We start with a nanobody of 117 residues, set against 60S ribosomal protein L22 from Candidatus Bathyarchaeota, or possibly one domain of that protein.

The target sequence: MEITVDASELKDEGKEVIQGLADFMKEKTRAEVTNESNKVKVKGETITVTKKYLRVLVKKYLHKAELKEYYRVISGDEDTLKIKERKIEED

The starting nanobody: EVQLVESGGGLVQTGGSLRLSCTASGSLSSLDIMGWYRQVPGTQYELVAGITSTGTTTYEDSVKGRFTISRDNAKNTLYLQMNSLKPEDTGMYYCAGHNKRIQNISWGQGTQVTVSS

A model of the two together, with the target as the first chain:
Amino acid sequence: MEITVDASELKDEGKEVIQGLADFMKEKTRAEVTNESNKVKVKGETITVTKKYLRVLVKKYLHKAELKEYYRVISGDEDTLKIKERKIEED
Amino acid sequence: EVQLVESGGGLVQTGGSLRLSCTASGSLSSLDIMGWYRQVPGTQYELVAGITSTGTTTYEDSVKGRFTISRDNAKNTLYLQMNSLKPEDTGMYYCAGHNKRIQNISWGQGTQVTVSS
């Protein structure tokens, strides 16, 4: 199972922020995690590699990085999650 | 939150058997899927066997017919019976459980299995 977290909209926050996401997801899932072109790919077995669980992990990371007010997590195409910048009055 | 503790690892000769146990600090009913992972340090974790709360099992191809996963809800314990062990089965074995309500994975500390030729 491979799920991609598209972190392209985080690029202005810095490479360290996106690598921090990748490291956090690797720690929590014990899966193979790569970060290429601002896309964090998580490959592993379905116990830890599911869209529901990874969405929770991304949300937790954004909170830890103090970015929760500026970004949200949405579903993309099949097996993809996207981190999107929040707009004014987007609640 | 459920704590998981593994036991039953050890040193065994090729062709031997071991039974791993994973005891939970709370009810297994909170875990919709459980499994055994293994790792040789410096390598990827590999899911060896999984079992759902309804009893559906899955196995990695290299262990099919040799390993059997089971759970005993009354004892809050997950088992892995490992028969016909091979040197390539050597590794640290971890118990894992997923709670679908809170989307959390519980991991054990691991138990070493070493299979000598």
């Amino acid at each position: 199972m491979e799920i991609t977290v598209d972190a392209s909209e985080l690029k202005d926050e810095g490479k360290e922020v996106i690598q921090g996401l990748a490291d956090f997801m690797k720690e929590k899932t014990r899966a193979e995690v790569t970060n290429e072109s601002n896309k964090v790919k998580v490959k592993g077995e379905t116990i830890t590699v599911t869209k529901k669980y990874l969405r929770v992990l991304v949300k937790k990371y954004l909170h830890k990085a103090e970015l929760k007010e500026y970004y949200r997590v949405i579903s993309g195409d099949e097996d993809t999650l996207k981190i999107k910048e929040r707009k004014i009055e987007e609640d | 939150e459920v704590q998981l503790v593994e036991s039953g690892g050890g040193l065994v000769q090729t062709g031997g058997s071991l039974r791993l146990s994973c005891t939970a600090s709370g009810s297994l009913s909170s875990l919709d899927i459980m499994g055994w992972y293994r790792q040789v340090p410096g390598t990827q974790y590999e899911l060896v066997a999984g079992i759902t709360s309804t009893g559906t099992t899955t196995y990695e191809d290299s262990v099919k017919g040799r390993f059997t996963i089971s759970r005993d809800n009354a004892k809050n314990t997950l088992y892995l019976q490992m028969n016909s062990l091979k040197p390539e089965d050597t590794g640290m074995y971890y118990c894992a459980g997923h709670n679908k309500r809170i989307q959390n994975i519980s991991w054990g500390q691991g138990t070493q299995v070493t299979v000598s030729s």

Every structure and every verdict on binding here comes from computation, and none from experiment. Numbering runs sequentially along each chain, without an antibody numbering scheme.

The nanobody sits on the target using both its loops and its framework. From CDR3, Q103 lies against the target's helical residues K52, Y53 and V56 and hydrogen-bonds to the backbone of Y53, while I105 rests on the target's I47, T48 and Y53. That target I47, in a loop, also meets the binder's I33 from CDR1 and Y37 and L47 from the framework. Binder L47 reaches target E45 as well, binder Y45 covers target R30, and binder W107 lies across target R30 and T48. Each trial modifies the best design so far, which we call the parent.

Trial 1 is I105L, and the predicted interaction with the target suffers. The parent's isoleucine fits against target I47, T48 and Y53, whereas the leucine variant cannot be placed with confidence. The two side chains are equally large and similarly hydrophobic, so shape is the likely issue: isoleucine branches at the beta carbon, leucine one carbon farther out.

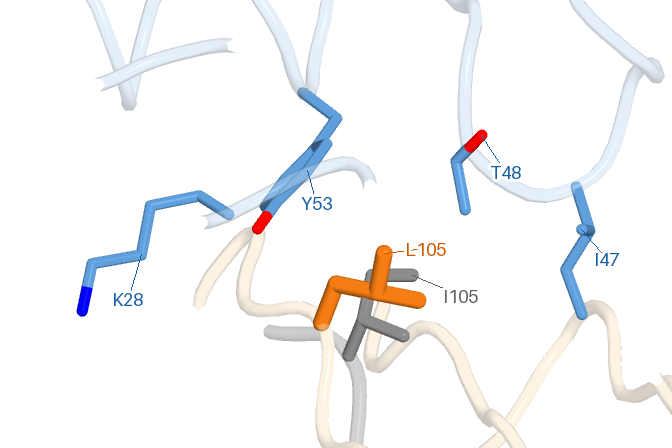
I105L beside target K28, I47, T48 and Y53, with the old side chain in gray, the new one in orange and target residues in blue. Dashes in these pictures mark polar contacts in a single prediction; the text follows the consensus of the predictions, so the two can differ.

In trial 2, G35R/N104S is predicted to weaken binding. Binder G35, in CDR1, only grazes target I47, and binder N104, in CDR3, only grazes target Y53. With both replaced, no reliable binding position emerges. A long, charged arginine may be hard to accommodate where glycine was, but we cannot separate its effect from the serine's.

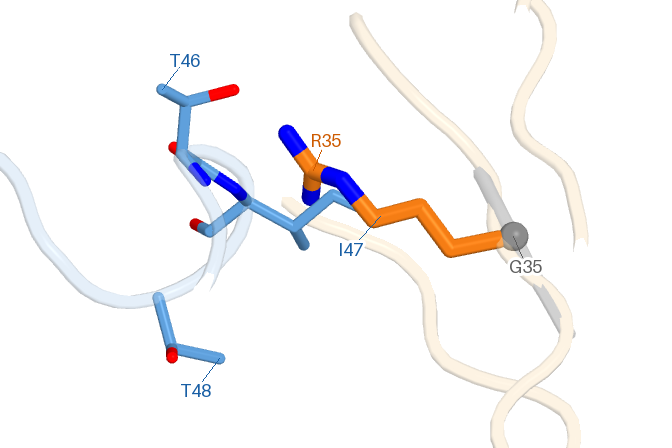
G35R near target T46, I47 and T48, with the variant laid onto the parent's pose.

With N104L, in trial 3, the modelled binder appears to hold the target less tightly. The asparagine has just a glancing contact with target Y53, yet putting hydrophobic leucine there leaves the whole placement uncertain. So small a contact does not explain the loss.

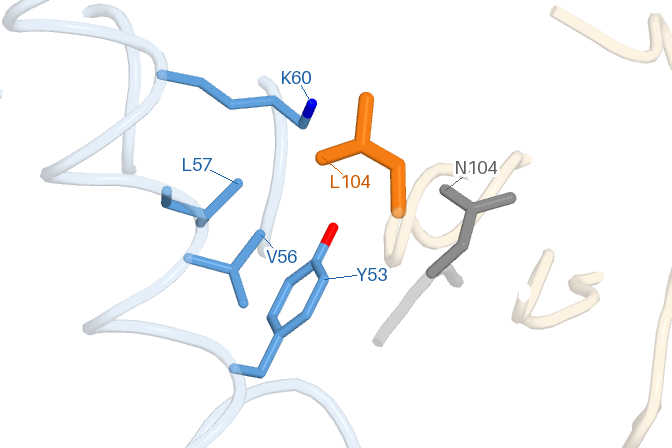
N104L with target Y53, V56, L57 and K60.

Trial 4 brings N104Y, which roughly matches the parent in predicted binding. Tyrosine brushes target Y53 much as asparagine does. Elsewhere, binder H98 gains a hydrogen bond to the backbone of target I47, while binder I105 loses its contact with that residue, and the two shifts may offset each other. We keep the parent.

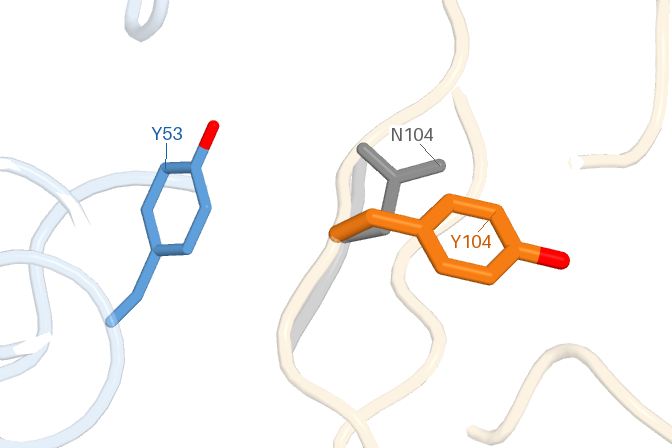
N104Y next to target Y53.

Trial 5 is G35D, and the computed interaction suffers. The glycine's light touch on target I47 gives way to a complex with no dependable arrangement. Aspartate adds both bulk and charge beside a hydrophobic side chain, and either could be unwelcome, as it could be for the earlier arginine.

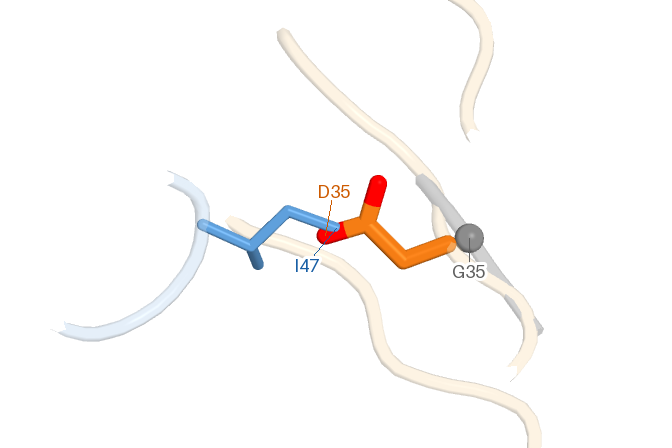
G35D near target I47, with the variant superimposed on the parent's pose.

In trial 6, Q103E is predicted to strengthen binding. Glutamate keeps what glutamine had: packing against target K52, Y53 and V56, and the hydrogen bond to the Y53 backbone. What differs is a negative charge, in almost the same shape, beside the positive K52. Electrostatic attraction is a reasonable inference, although no salt bridge is identified. This variant becomes the parent.

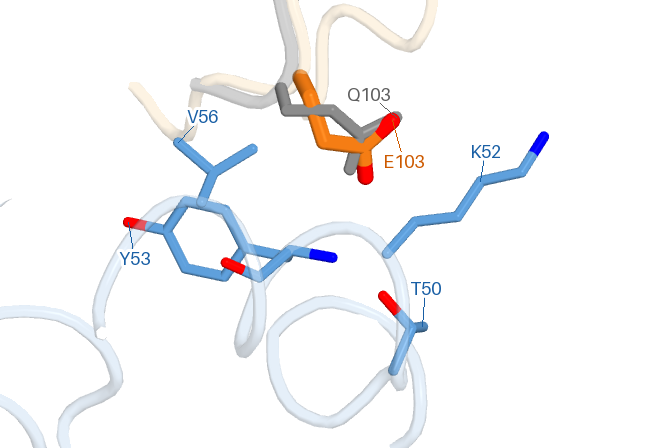
Q103E among target T50, K52, Y53 and V56.

With E103M/N104S, in trial 7, the binder appears to bind far less tightly in the prediction. In the parent, E103 sits on the target helix and N104 skims target Y53 and K60; the variant finds no convincing place to sit. Methionine removes the charge and the polar tip at 103, but this pair alone cannot tell us which substitution matters.

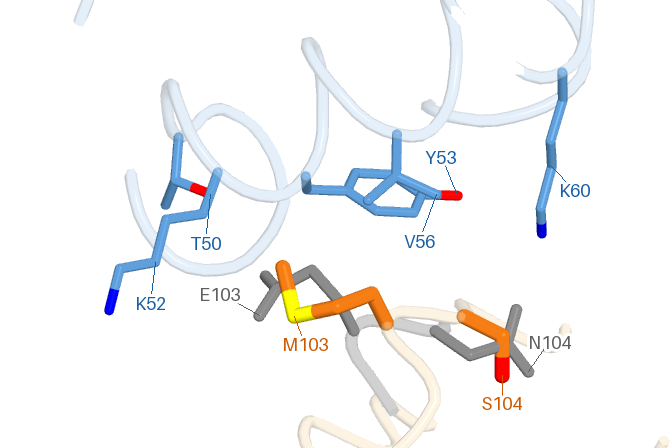
E103M/N104S with target T50, K52, Y53, V56 and K60.

Trial 8 brings H98F/I105L, which falls far short of the parent in predicted binding. Binder H98, in CDR3, has only a marginal contact with target I47, while I105 lies on target I47, T48 and Y53. After the substitutions, the model cannot settle on a complex. Leucine was already unfavorable alone in the starting design, so it may well contribute, and the phenylalanine's share is unknown.

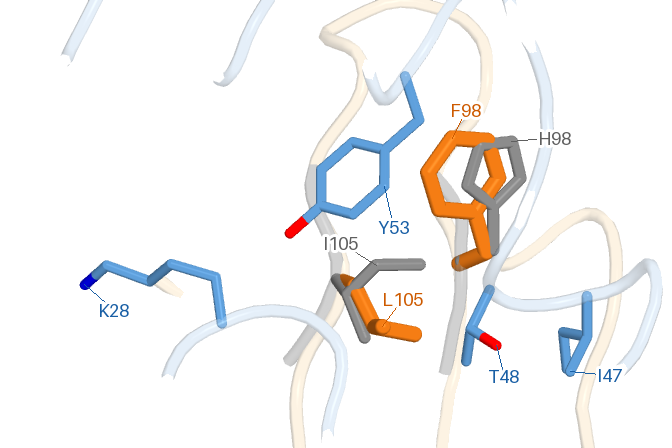
I105L and H98F with target K28, I47, T48 and Y53.

Trial 9 is E103Q/I105D, and the modelled interaction suffers greatly. The CDR3 contacts with the target's helix and loop give way to an uncertain placement. Returning to glutamine undoes the gain of trial 6, and aspartate puts a charge where a hydrocarbon side chain met target I47, T48 and Y53. Both plausibly cost something.

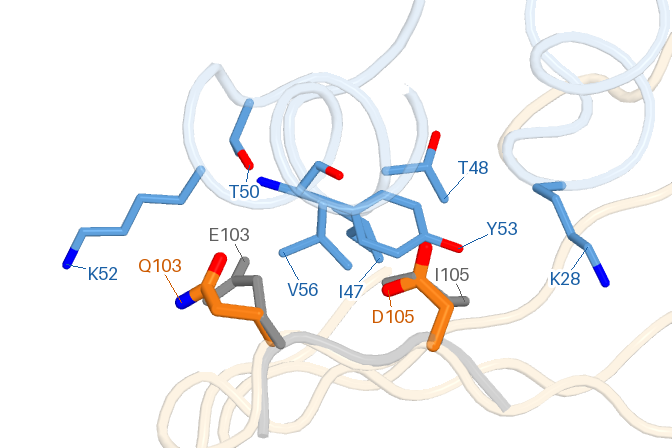
E103Q/I105D laid onto the parent's pose, near target I47, T48, K52, Y53 and V56.

In trial 10, E103M on its own is predicted to weaken binding sharply. Where glutamate rested on target K52, Y53 and V56, methionine yields no trustworthy arrangement. So this substitution suffices for a loss like that of trial 7, without N104S. Methionine has the reach, but it offers no charge and is a poor hydrogen-bonding partner.

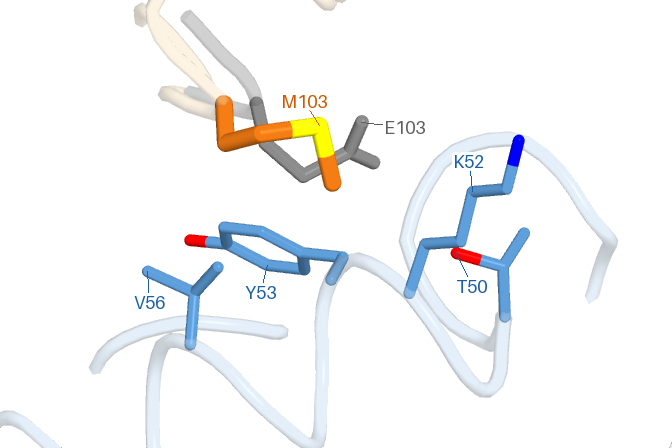
E103M with target T50, K52, Y53 and V56.

With E103L, in trial 11, the binder is expected to bind much less tightly. Again the complex cannot be modelled with confidence. Leucine could in principle pack against target V56 and the hydrocarbon stem of K52, but its side chain can neither attract the lysine's charge nor hydrogen-bond to the Y53 backbone. Hydrophobic contact alone seems insufficient.

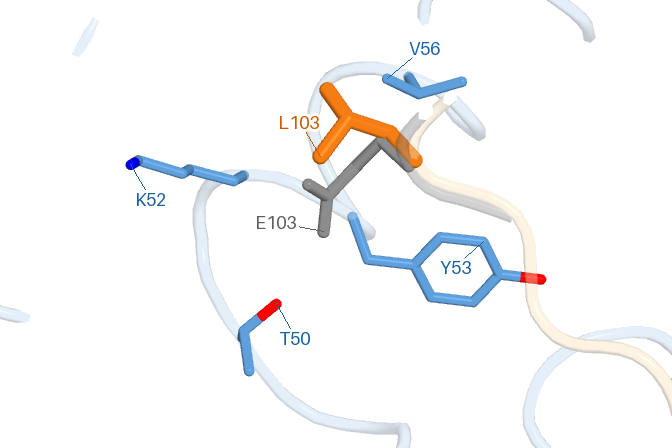
E103L with target T50, K52, Y53 and V56.

Trial 12 brings I33K/T54G, which outperforms the parent in predicted binding. In CDR1, lysine preserves the isoleucine's packing on target I47 and adds a hydrogen bond to the backbone of target T46. That suits a side chain with a long nonpolar stem and a polar tip. Binder position 54, in CDR2, has no lasting target contact before or after. The lysine offers the more visible explanation, but neither substitution is tested alone, and we carry both forward.

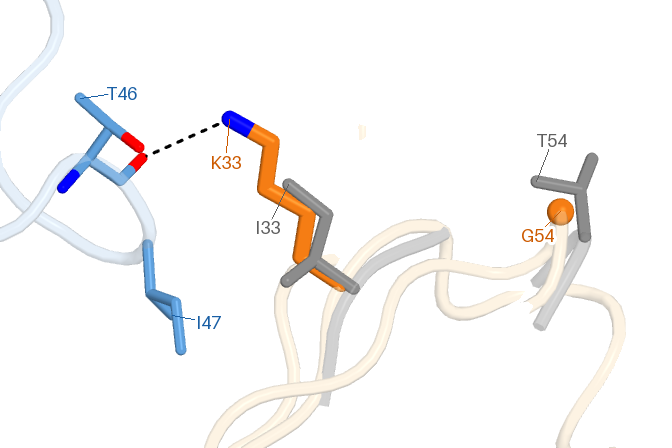
I33K/T54G with target T46 and I47.

Trial 13 is R101K, and the predicted interaction is essentially unaffected. Neither arginine nor lysine at this CDR3 position makes a persistent contact with the target, and the positive charge is conserved. Binder I105 slips off target I47 at no evident cost. The parent stays as it is.

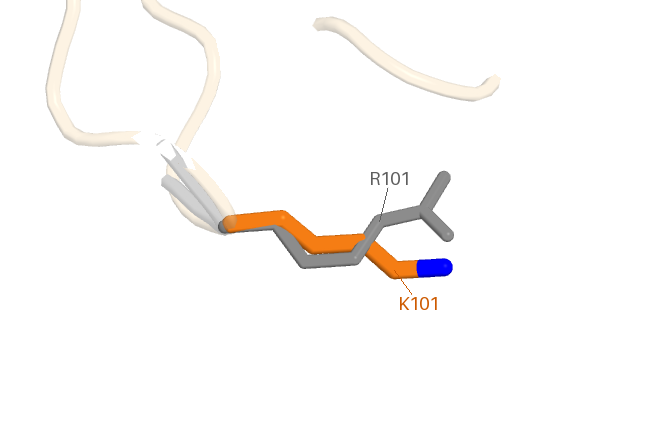
R101K, with no target residue close enough to be drawn.

In trial 14, E103L, now in the parent carrying I33K/T54G, is predicted to weaken binding severely. This time there is a complex to inspect. Leucine still touches target K52 and V56, but both the packing on Y53 and the hydrogen bond to its backbone disappear. Farther away, binder I105 loses target I47, and binder W107 loses a hydrogen bond that the parent makes to the backbone of target K28. The effect seems to spread beyond the substituted position.

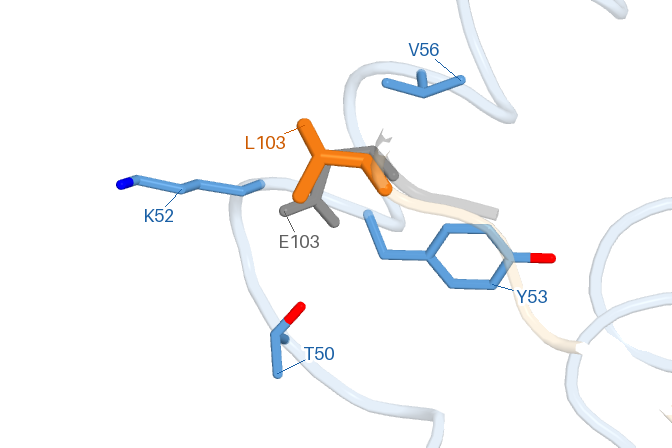
E103L in the I33K/T54G background, with target T50, K52, Y53 and V56.

With E103K, in trial 15, the computed binder appears to bind far less tightly. The glutamate's seat on target K52, Y53 and V56 is replaced by no well-defined position. Reversing the charge puts one lysine next to another, and repulsion would fit the series: negative glutamate does best, polar glutamine less well, and hydrophobic or positive side chains poorly.

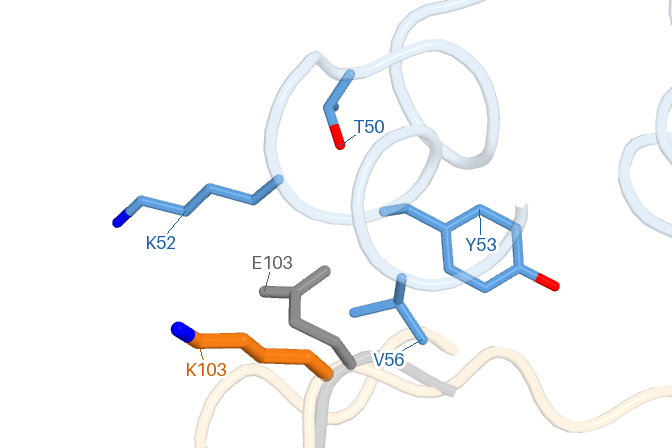
E103K with target T50, K52, Y53 and V56.

Trial 16 brings I105V, which surpasses the parent in predicted binding. Valine keeps the packing on target T48 and Y53 and gives up target I47, a contact that trials 4 and 13 also shed without a net penalty. Meanwhile, binder K33 gains a hydrogen bond to target T46. Valine retains the beta branch that leucine lacks, and being one carbon smaller may let the neighboring loops settle better. This is our new parent.

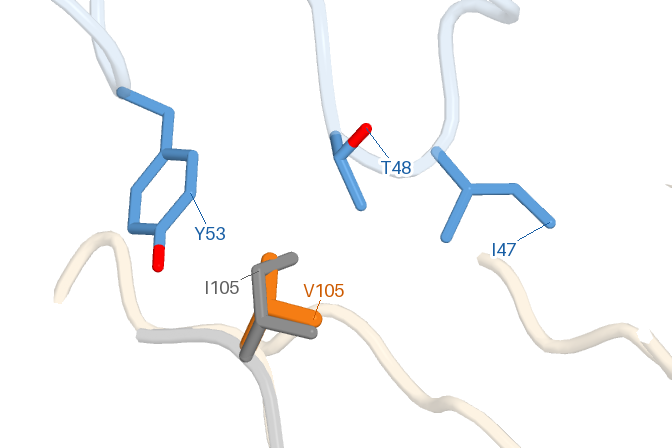
I105V with target I47, T48 and Y53.

Trial 17 is N104V, and the predicted interaction suffers heavily. Asparagine skims target Y53 and K60, valine skims only Y53, and the binder's L47 loses its packing on the target's I47. These modest changes do not fully explain so large a drop. Since tyrosine was tolerated and leucine was not, this position may prefer a side chain with a polar group. We keep the asparagine.

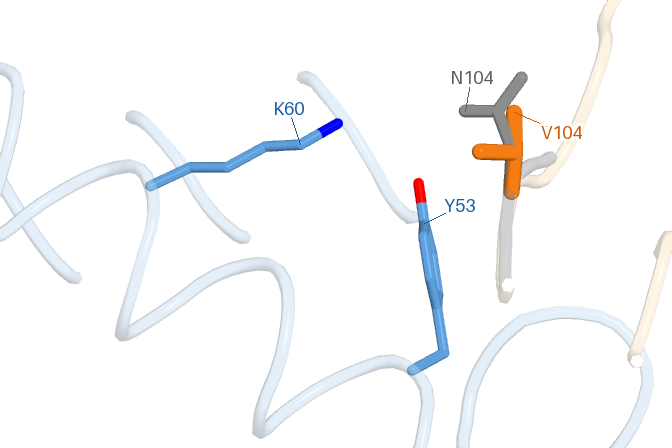
N104V with target Y53 and K60.

The best design overall is the one from trial 16, carrying I33K/T54G/Q103E/I105V. It is predicted to bind far better than the starting nanobody, with a confidently modelled interface.

Its sequence: EVQLVESGGGLVQTGGSLRLSCTASGSLSSLDKMGWYRQVPGTQYELVAGITSGGTTTYEDSVKGRFTISRDNAKNTLYLQMNSLKPEDTGMYYCAGHNKRIENVSWGQGTQVTVSS

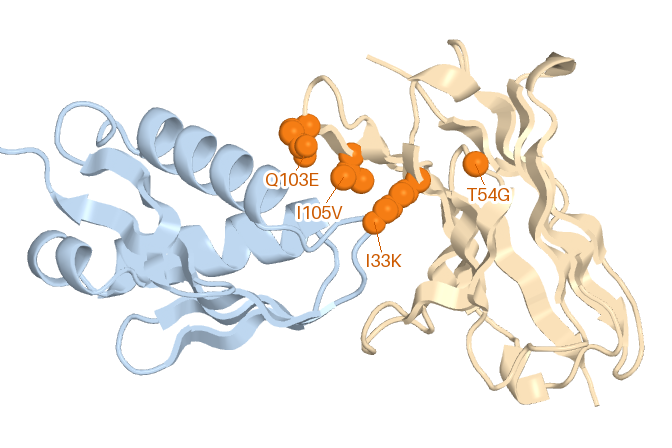
The whole final complex, with the target in pale blue, the binder in pale orange and the side chains that differ from the start as orange spheres.

So what does this target want from a binder? At the helix, the predictions favor glutamate at binder position 103, lying against target K52 and V56; the bond to the Y53 backbone seen in earlier parents is not a steady feature of the final model. At binder position 105, they favor a small, beta-branched hydrophobic residue, valine, on target T48 and Y53. At the target loop, they favor lysine at binder position 33, packing on I47 and hydrogen-bonding to T46, with the caveat that it arrives together with T54G.

The framework supplies the rest through large nonpolar surfaces, none of which is varied here. Binder Y45 lies on target R30, binder L47 on target E45 and I47, and binder W107 on target R30 and T48, with a hydrogen bond to the K28 backbone.

The predictions argue against methionine, leucine or lysine at binder position 103, leucine at 105, and leucine or valine at 104. Aspartate at 35 is also disfavored, as are arginine at 35 and aspartate at 105, though those two appear only in pairs. Even where contact is slight, the models favor leaving G35 and N104 as they are.